Researcher: The target is an anthocyanidin 3-O-glucosyltransferase from fabids, possibly a single domain of it: MPPPHELAELAEALEASGFPFLWSIKENPEEKLPNGFLERTKEKGKIVSWTPQVKVLQHKATGVFMTHSGWNSILESIIGKVPMICRPFFGDQHLNTRIIEAVWEAGVGIKGAIIRKDATIEALNLILSTEEGDKMREKLGALKELALDAVKSDGSSAENFKDLVEIVTK

The starting binder is a nanobody: EVQLVESGGGLVQPGGSLRLSCAASGYNLSSYVFGWYRQAPGKGREFVAAILPKDILEYADSVKGRFTISRDNSKNTVYLQMNSLRAEDTAVYYCAAFYPLLIGLRYWGQGTQVTVSS

Co-folded model of the target and the binder:
Amino acid sequence: MPPPHELAELAEALEASGFPFLWSIKENPEEKLPNGFLERTKEKGKIVSWTPQVKVLQHKATGVFMTHSGWNSILESIIGKVPMICRPFFGDQHLNTRIIEAVWEAGVGIKGAIIRKDATIEALNLILSTEEGDKMREKLGALKELALDAVKSDGSSAENFKDLVEIVTK
Amino acid sequence: EVQLVESGGGLVQPGGSLRLSCAASGYNLSSYVFGWYRQAPGKGREFVAAILPKDILEYADSVKGRFTISRDNSKNTVYLQMNSLRAEDTAVYYCAAFYPLLIGLRYWGQGTQVTVSS
Repeated sequence: MPPPHELAELAEALEASGFPFLWSIKENPEEKLPNGFLERTKEKGKIVSWTPQVKVLQHKATGVFMTHSGWNSILESIIGKVPMICRPFFGDQHLNTRIIEAVWEAGVGIKGAIIRKDATIEALNLILSTEEGDKMREKLGALKELALDAVKSDGSSAENFKDLVEIVTK
Repeated sequence: EVQLVESGGGLVQPGGSLRLSCAASGYNLSSYVFGWYRQAPGKGREFVAAILPKDILEYADSVKGRFTISRDNSKNTVYLQMNSLRAEDTAVYYCAAFYPLLIGLRYWGQGTQVTVSS
């Protein structure tokens, strides 16, 4: 969960962007969000306490996934071919963000590594409104195939990865 | 499978330098992320530096400007040049490797001790 000021910045970015959104906030969303946000965005956005993330990421309408760059969420986004906006918090999440951004070219890290309204809108527009987003989706298509091919390889890690991939592709 | 053997640790004075080596063996090593992690007594293992495919470099803020990661593909060896060493750099240093597409699977070496003290 981002700090309260980052939640407010994200809410303002989503509202100003005009893009439809689905946002999982477990507890007391009215207390954590700017006054009136839920009412002003009710026609374009939905706040829920939980989402079936695998199914959402495989849905054709899902154009971008904002994530903290945990490995499980990254894999789910790859299988869904959904570009990522990354806000790492700690540990290896910073390294994972660089892999997504520079090695795979399948997403972007938020400038400054803190959720800011302007940086979030810039990342949303880049992915959803420019050819850079199309390039990321093409890379994700190839990356998904590499991930599926890696599951066919021998070894215990390939066996675990294969089980996960089969679940998400059904 | 990837096997990793670290070397080059030791005792050094503050402000001194050490060069750690990580000899790697395995298949398709050019696709792996190689990294250095460290663990001080009573603390968790923390990220230090990594070299990614396409030779992209990442450093923890605490070592940026003082440490340099590099590799020699002809020897399958990854290096950590540690300059301007401080007492807080004292730790067991571990080499790690992982393939980016596999969930959390990491190979670790056995570690090499670095001690910075007068």

How does it sit?

Modeller: All structures and binding changes here are computed predictions, not laboratory measurements. Numbering is sequential, not an antibody scheme. The site is mostly helical. Binder CDR2 covers target Leu95, Arg98, Ile99, Ala102 and Val103, while CDR3 reaches hydrophobic target residues including Trp71, Trp104, Leu143 and Leu146. Binder Lys54, Glu58 and Arg106 form salt bridges with target Glu105, Arg98 and Asp92, respectively. Each round is compared with the parent sequence, the best design so far.

Researcher: Binder Pro100, in CDR3, rests on target Trp104. How would you describe the impact of p.Pro100Asp?

Modeller: Strongly negative, most likely. No reliable pose emerges. Aspartate probably puts a charge against a hydrophobic surface while removing proline's restraint on the loop.

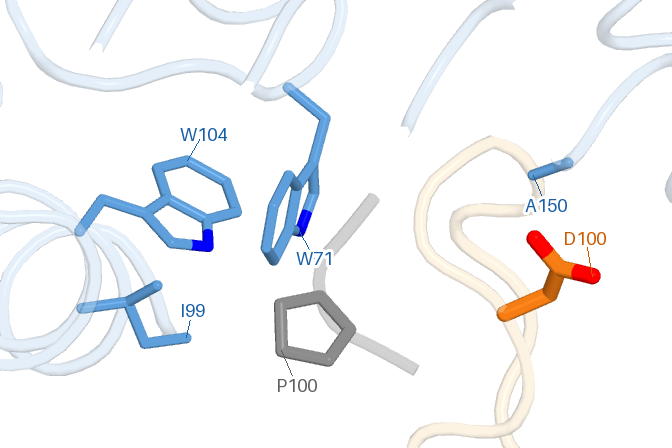
Mutation p.Pro100Asp laid onto the parent's pose, old side chain gray and new orange, with target Trp71, Ile99, Trp104 and Ala150 blue. Here and below, any dashes link polar atoms that lie close in one sampled model; only those that persist from model to model count as bonds in the text.

Researcher: Binder Ile56, in CDR2, touches target Ala102. What would you expect from p.Ile56Val?

Modeller: Expect roughly unchanged binding, so the parent stays. Valine still reaches Ala102, suggesting the extra carbon matters little, though binder Tyr37 stops packing against target Asp92.

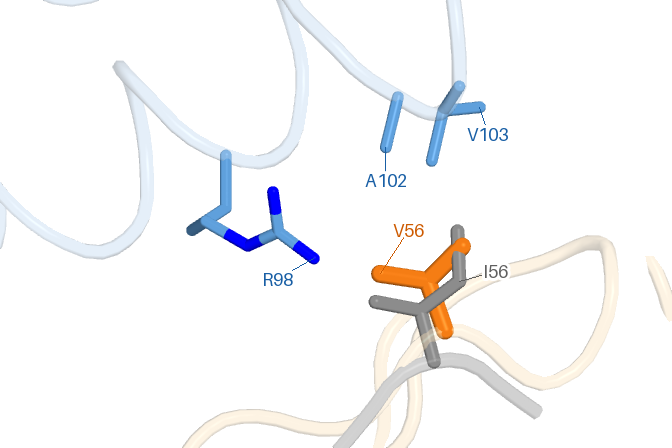
Mutation p.Ile56Val with target Arg98, Ala102 and Val103.

Researcher: Binder Leu52, in CDR2, nestles among target Leu95, Arg98, Ile99 and Val103. Does p.Leu52Phe make it a weaker binder?

Modeller: Yes, it is predicted to be far weaker, with no dependable placement. The rigid ring may be too bulky for the space leucine fills.

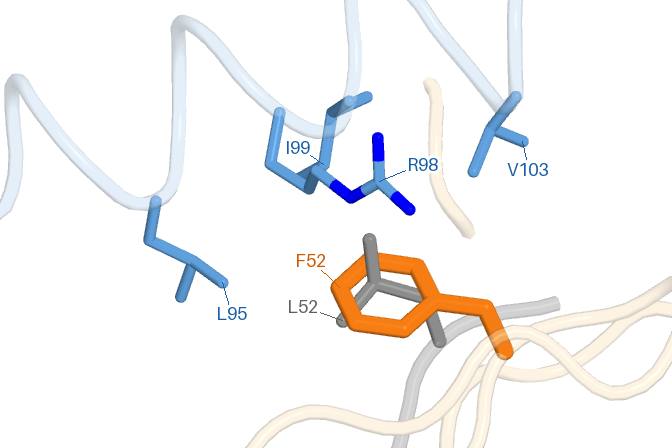
Mutation p.Leu52Phe with target Leu95, Arg98, Ile99 and Val103.

Researcher: Next door, binder Pro53 lies against target Val103. Does the p.Pro53Ile variant lose affinity?

Modeller: Yes, predicted affinity drops sharply, and the pose becomes uncertain. Isoleucine is hydrophobic too, so proline's shaping of CDR2 is probably what counts.

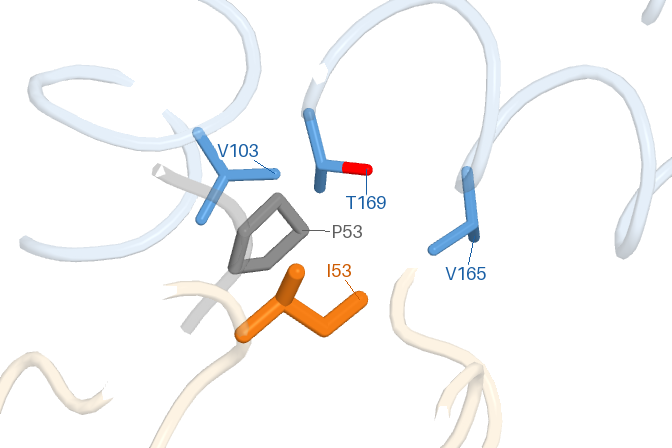
Mutation p.Pro53Ile with target Val103, Val165 and Thr169.

Researcher: Binder Ala50, in CDR2, meets target Leu95, and binder Leu101, in CDR3, sits among target Trp104, Leu143, Leu146 and Ala147. What is the impact of p.Ala50Glu with p.Leu101Ile?

Modeller: Very negative, most likely, with no trustworthy pose. A charge beside Leu95 could be costly, but this round cannot separate the mutations.

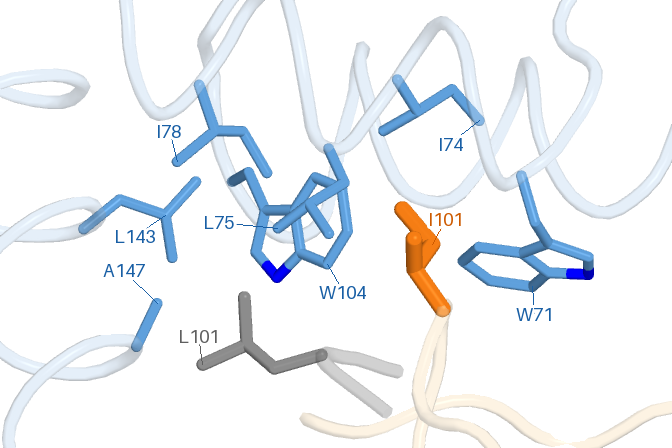
Mutation p.Leu101Ile laid onto the parent's pose, with target residues including Trp71, Trp104, Leu143 and Ala147.

Researcher: Binder Leu105, in CDR3, only grazes target Ser157. What would you expect from p.Leu105Tyr?

Modeller: Expect similar binding, and no change of parent. Tyrosine finds no lasting partner, and binder Tyr37 loses its packing against target Asp92. Position 105 seems peripheral.

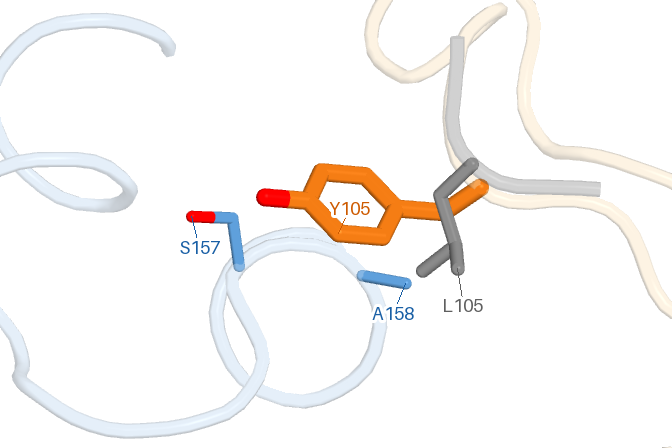
Mutation p.Leu105Tyr with target Ser157 and Ala158.

Researcher: Binder Gly104, in CDR3, brushes target Trp71. Does p.Gly104Asn weaken binding?

Modeller: No, predicted binding is stronger, and this becomes the parent sequence. Asparagine holds no consistent target contact here, so contacts don't explain the gain. Replacing glycine might steady the loop.

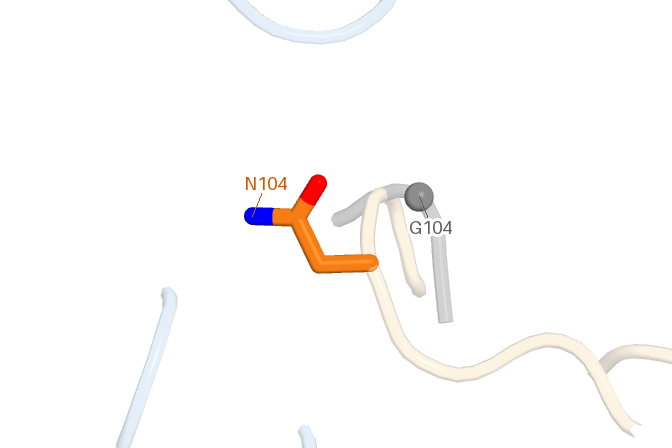
Mutation p.Gly104Asn, with the earlier binder laid onto the new pose.

Researcher: Its neighbour, binder Ile103, leans on target Trp71. Does the p.Ile103Met variant lose affinity?

Modeller: No, it gains predicted affinity and is carried forward. Methionine keeps Trp71 and adds target Asn96, probably through its longer, flexible chain. Binder Glu58 also settles against target Leu95, as in the starting design.

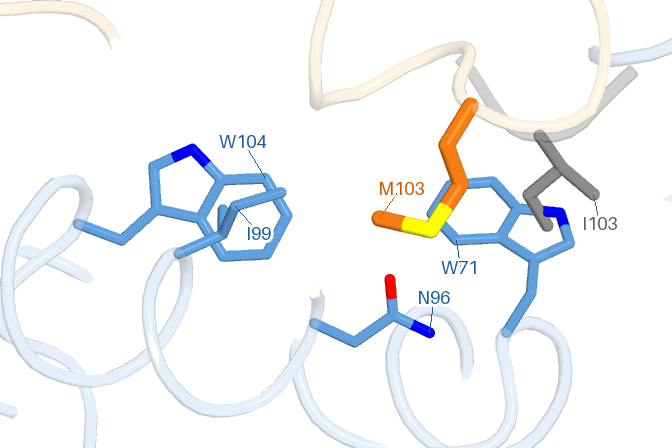
Mutation p.Ile103Met, the earlier binder laid onto the new pose, with target Trp71, Asn96, Ile99 and Trp104.

Researcher: Back at binder Pro53, against target Val103, how would you describe p.Pro53Gly?

Modeller: Strongly negative, most likely. The binder cannot be placed with confidence. Both a larger and a smaller residue fare badly, which suggests the loop depends on proline's backbone constraint.

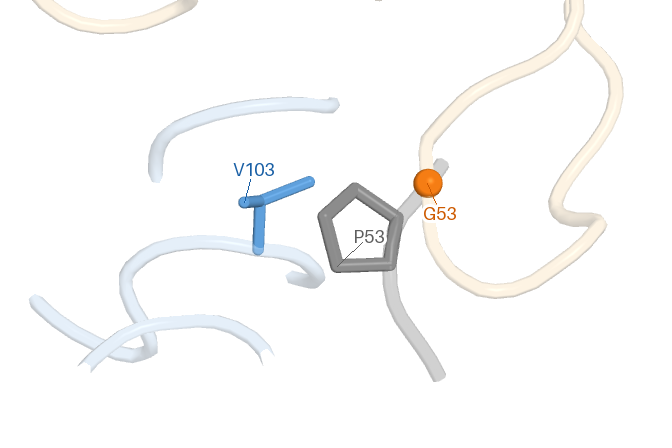
Mutation p.Pro53Gly with target Val103.

Researcher: Binder Val33, in CDR1, now touches target Ile99, and binder Arg106, in CDR3, pairs with target Asp92. What would you expect from p.Val33Ala plus p.Arg106Pro?

Modeller: Expect much weaker binding. Neither new residue holds the target. Binder Tyr37, Phe98 and Leu101 lose packing with target Asp92, Ile99 and Leu143, respectively, although binder Met103 picks up Ile99. The missing salt bridge, reduced packing or a kinked loop could each contribute.

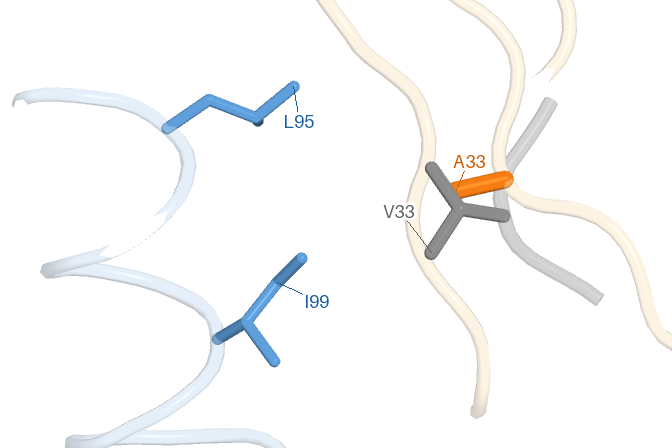
Mutation p.Val33Ala with target Leu95 and Ile99.

Researcher: In CDR3, binder Phe98 covers target Leu95 and Ile99, while binder Tyr107 has no regular partner. Do p.Phe98Tyr and p.Tyr107Arg together weaken binding?

Modeller: No, predicted binding is about unchanged, and the parent stays. Tyrosine keeps only Ile99, arginine remains unengaged, and binder Leu101 loses target Leu143. Retaining an aromatic ring may be enough.

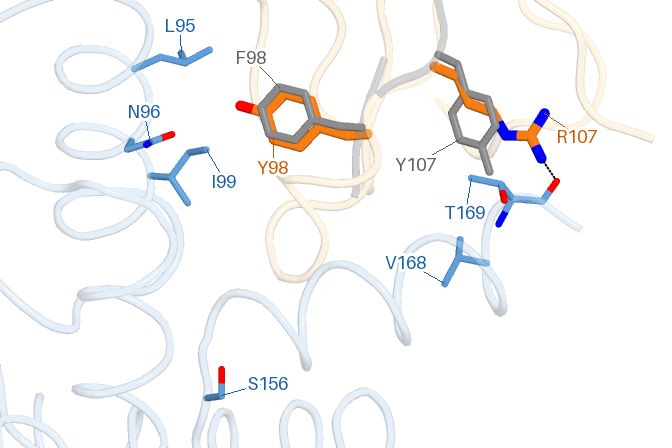
Mutations p.Phe98Tyr and p.Tyr107Arg, with target residues including Leu95, Asn96 and Ile99.

Researcher: Binder Leu101 contacts target Trp104, Leu143, Leu146 and Ala147, and binder Tyr107 is still free. Does combining p.Leu101Val and p.Tyr107Gln lose affinity?

Modeller: Yes, predicted affinity falls. Valine retains only Leu143 and glutamine finds no stable contact, though binder Lys54 gains a hydrogen bond to target Ala102's backbone. Valine is plausibly too short, but its effect isn't isolated.

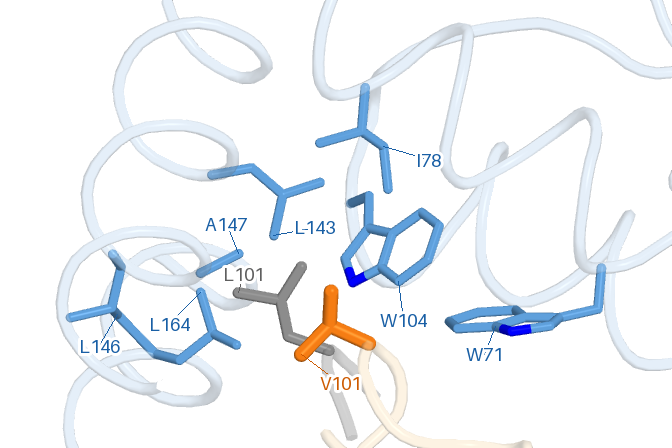
Mutation p.Leu101Val, with target residues including Trp104, Leu143, Leu146 and Ala147.

Researcher: Binder Glu58, in CDR2, lies against target Leu95 and Arg98, forming a salt bridge with the latter. Binder Leu102, in CDR3, touches target Ser157 and Phe161. What is the impact of p.Glu58Phe with p.Leu102Gln?

Modeller: Positive, most likely, and both join the parent sequence. Phenylalanine gives up the salt bridge but spreads across target His94, Leu95 and Arg98. Glutamine packs against target Ala150 and hydrogen-bonds to its backbone and to target Ser153. Binder Ala50 leaves Leu95. The broader packing, the new hydrogen bonds or both could explain the gain.

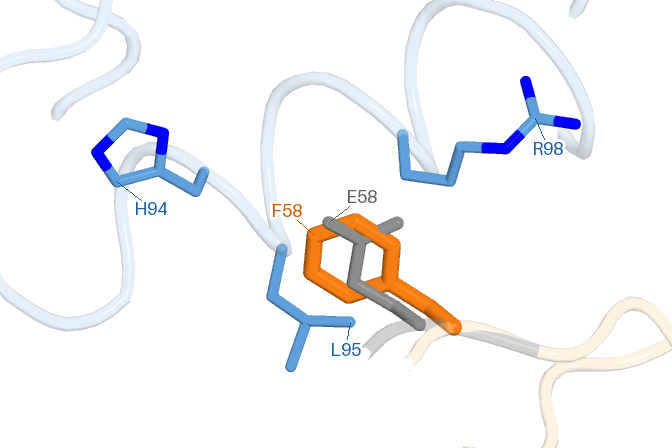
Mutation p.Glu58Phe with target His94, Leu95 and Arg98.

Researcher: Binder Phe98 still covers target Leu95 and Ile99. What would you expect from p.Phe98Val?

Modeller: Expect far weaker binding. Valine loses both contacts and the pose shifts. Binder Val33 gains target Leu95 and binder Met103 gains target Ile99, while binder Leu101 loses target Ala147. Since tyrosine is tolerated, an aromatic ring's reach probably matters here.

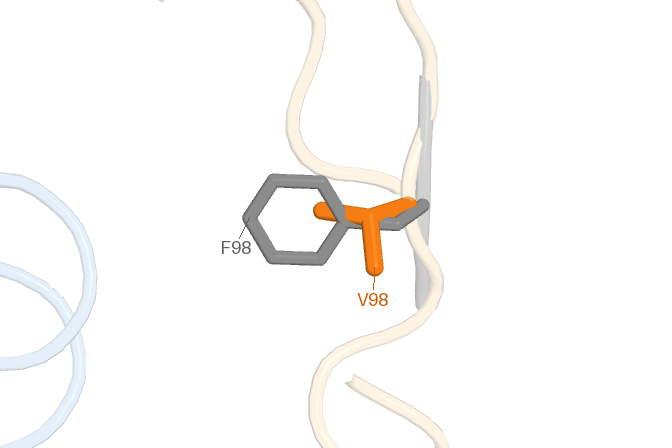
Mutation p.Phe98Val, with the earlier binder laid onto the new pose.

Researcher: Binder Leu52 contacts target Leu95, Arg98, Ile99 and Val103, and binder Phe58 contacts target His94, Leu95 and Arg98. Do p.Leu52Phe and p.Phe58Met make a weaker binder?

Modeller: Yes, weaker in the prediction. Phe52 keeps leucine's partners, but Met58 misses Arg98. Target Leu95 gains binder Phe47 and loses binder Phe98, and binder Pro100 reaches target Ile99. Crowding by Phe52 would fit its earlier result, though losing the ring at 58 may also cost something.

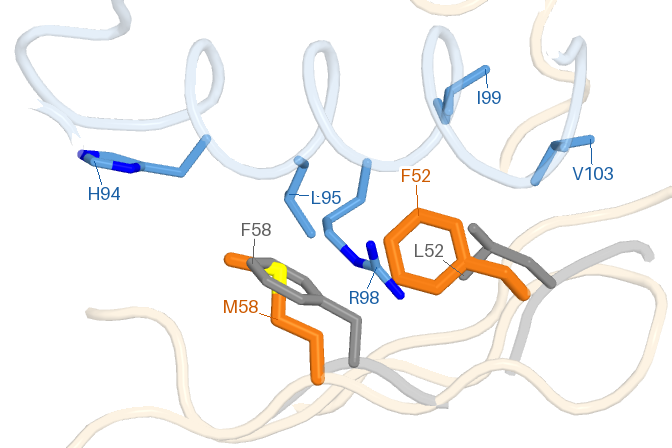
Mutations p.Leu52Phe and p.Phe58Met with target His94, Leu95, Arg98, Ile99 and Val103.

Researcher: With binder Leu101 among target Trp104, Leu143, Leu146 and Ala147, does the p.Leu101Met variant lose affinity?

Modeller: Yes, modelled affinity is lost. Methionine keeps only Leu146, and the binder moves. Its Leu52, Pro53 and Lys54 lose their links to target Ile99, Val103 and Glu105, respectively, despite new packing elsewhere on target Leu95 and Trp71. An unbranched chain may fill this pocket poorly, unsettling even CDR2.

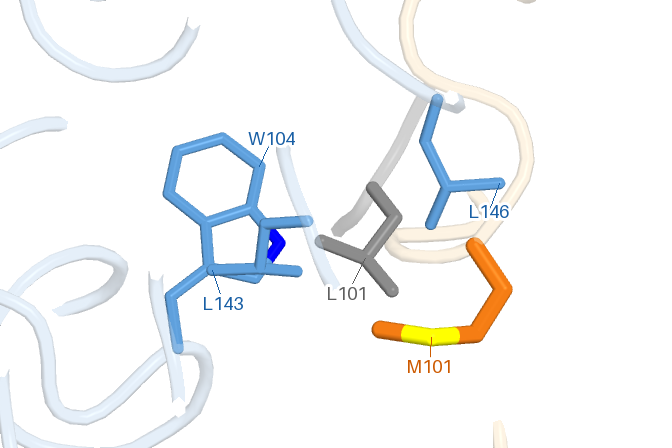
Mutation p.Leu101Met, the earlier binder laid onto the new pose, with target Trp104, Leu143 and Leu146.

Researcher: Binder Val33 touches target Ile99, and binder Ile56 touches target Ala102. How would you describe p.Val33Tyr with p.Ile56Tyr?

Modeller: Heavily negative, most likely, leaving no credible pose. Either ring, or both, may be too large to lie against this helix.

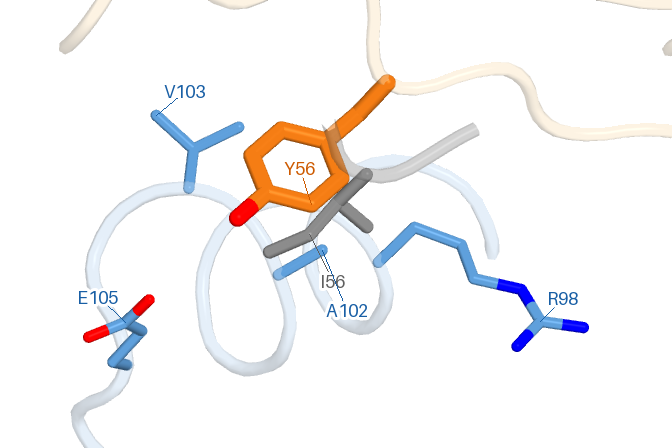
Mutation p.Ile56Tyr with target Arg98, Ala102, Val103 and Glu105.

Researcher: What would you expect from p.Leu101Ile alone, where the binder's leucine meets target Trp104, Leu143, Leu146 and Ala147?

Modeller: Expect roughly unchanged binding, so leucine stays. Isoleucine keeps all but Leu143, while binder Val33 loses target Ile99. A branched chain of this size seems sufficient. That points to p.Ala50Glu as the trouble in the earlier pairing, although the parent differs.

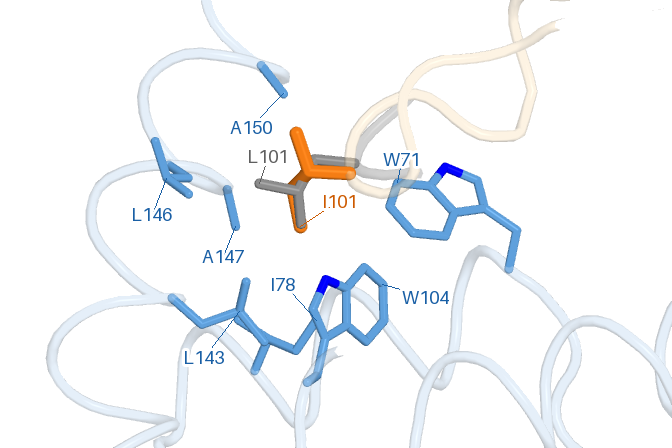
Mutation p.Leu101Ile, with target residues including Trp104, Leu143, Leu146 and Ala147.

Researcher: Which design is best overall?

Modeller: The one carrying p.Glu58Phe, p.Leu102Gln, p.Ile103Met and p.Gly104Asn: EVQLVESGGGLVQPGGSLRLSCAASGYNLSSYVFGWYRQAPGKGREFVAAILPKDILFYADSVKGRFTISRDNSKNTVYLQMNSLRAEDTAVYYCAAFYPLQMNLRYWGQGTQVTVSS

It is predicted to bind far better than the start, with a confidently modelled interface. In this complex, binder Asn104 also rests on target Trp71 and hydrogen-bonds to target Asp154.

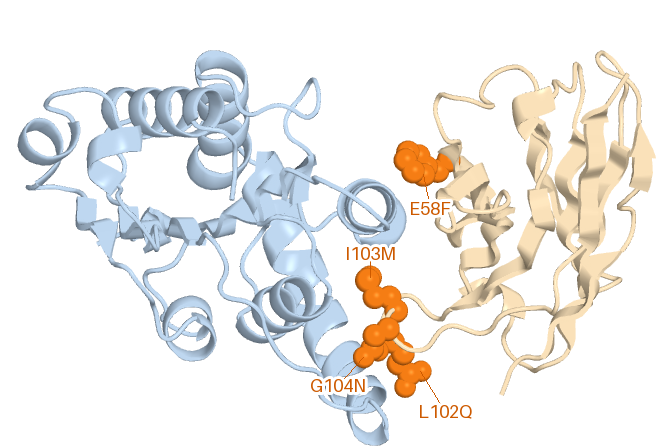
The final complex, target pale blue and binder pale orange, with side chains that differ from the start as orange spheres.

Researcher: So what does this target want from a binder?

Modeller: The predictions favor closely fitted hydrophobic side chains on two patches. Along the target helix bearing Leu95 and Ile99, the binder does best with leucine at 52, proline at 53, an aromatic ring at 98 and isoleucine or valine at 56. In the pocket by target Trp104 and Leu146, they favor leucine or isoleucine at binder position 101, with proline before it.

Around that core, they favor binder Met103 and Asn104, plus Phe58 and Gln102, whose benefit is seen only as a pair. Binder Tyr37 and Arg106 keep polar links to target Asp92, as binder Lys54 does to target Glu105.

They argue against replacing either proline, putting phenylalanine at 52, shrinking 98 or using methionine at 101. Paired mutations also cast doubt, less firmly, on a charge at 50, valine at 101, tyrosines at 33 and 56, and trimming Val33 while replacing Arg106 with proline.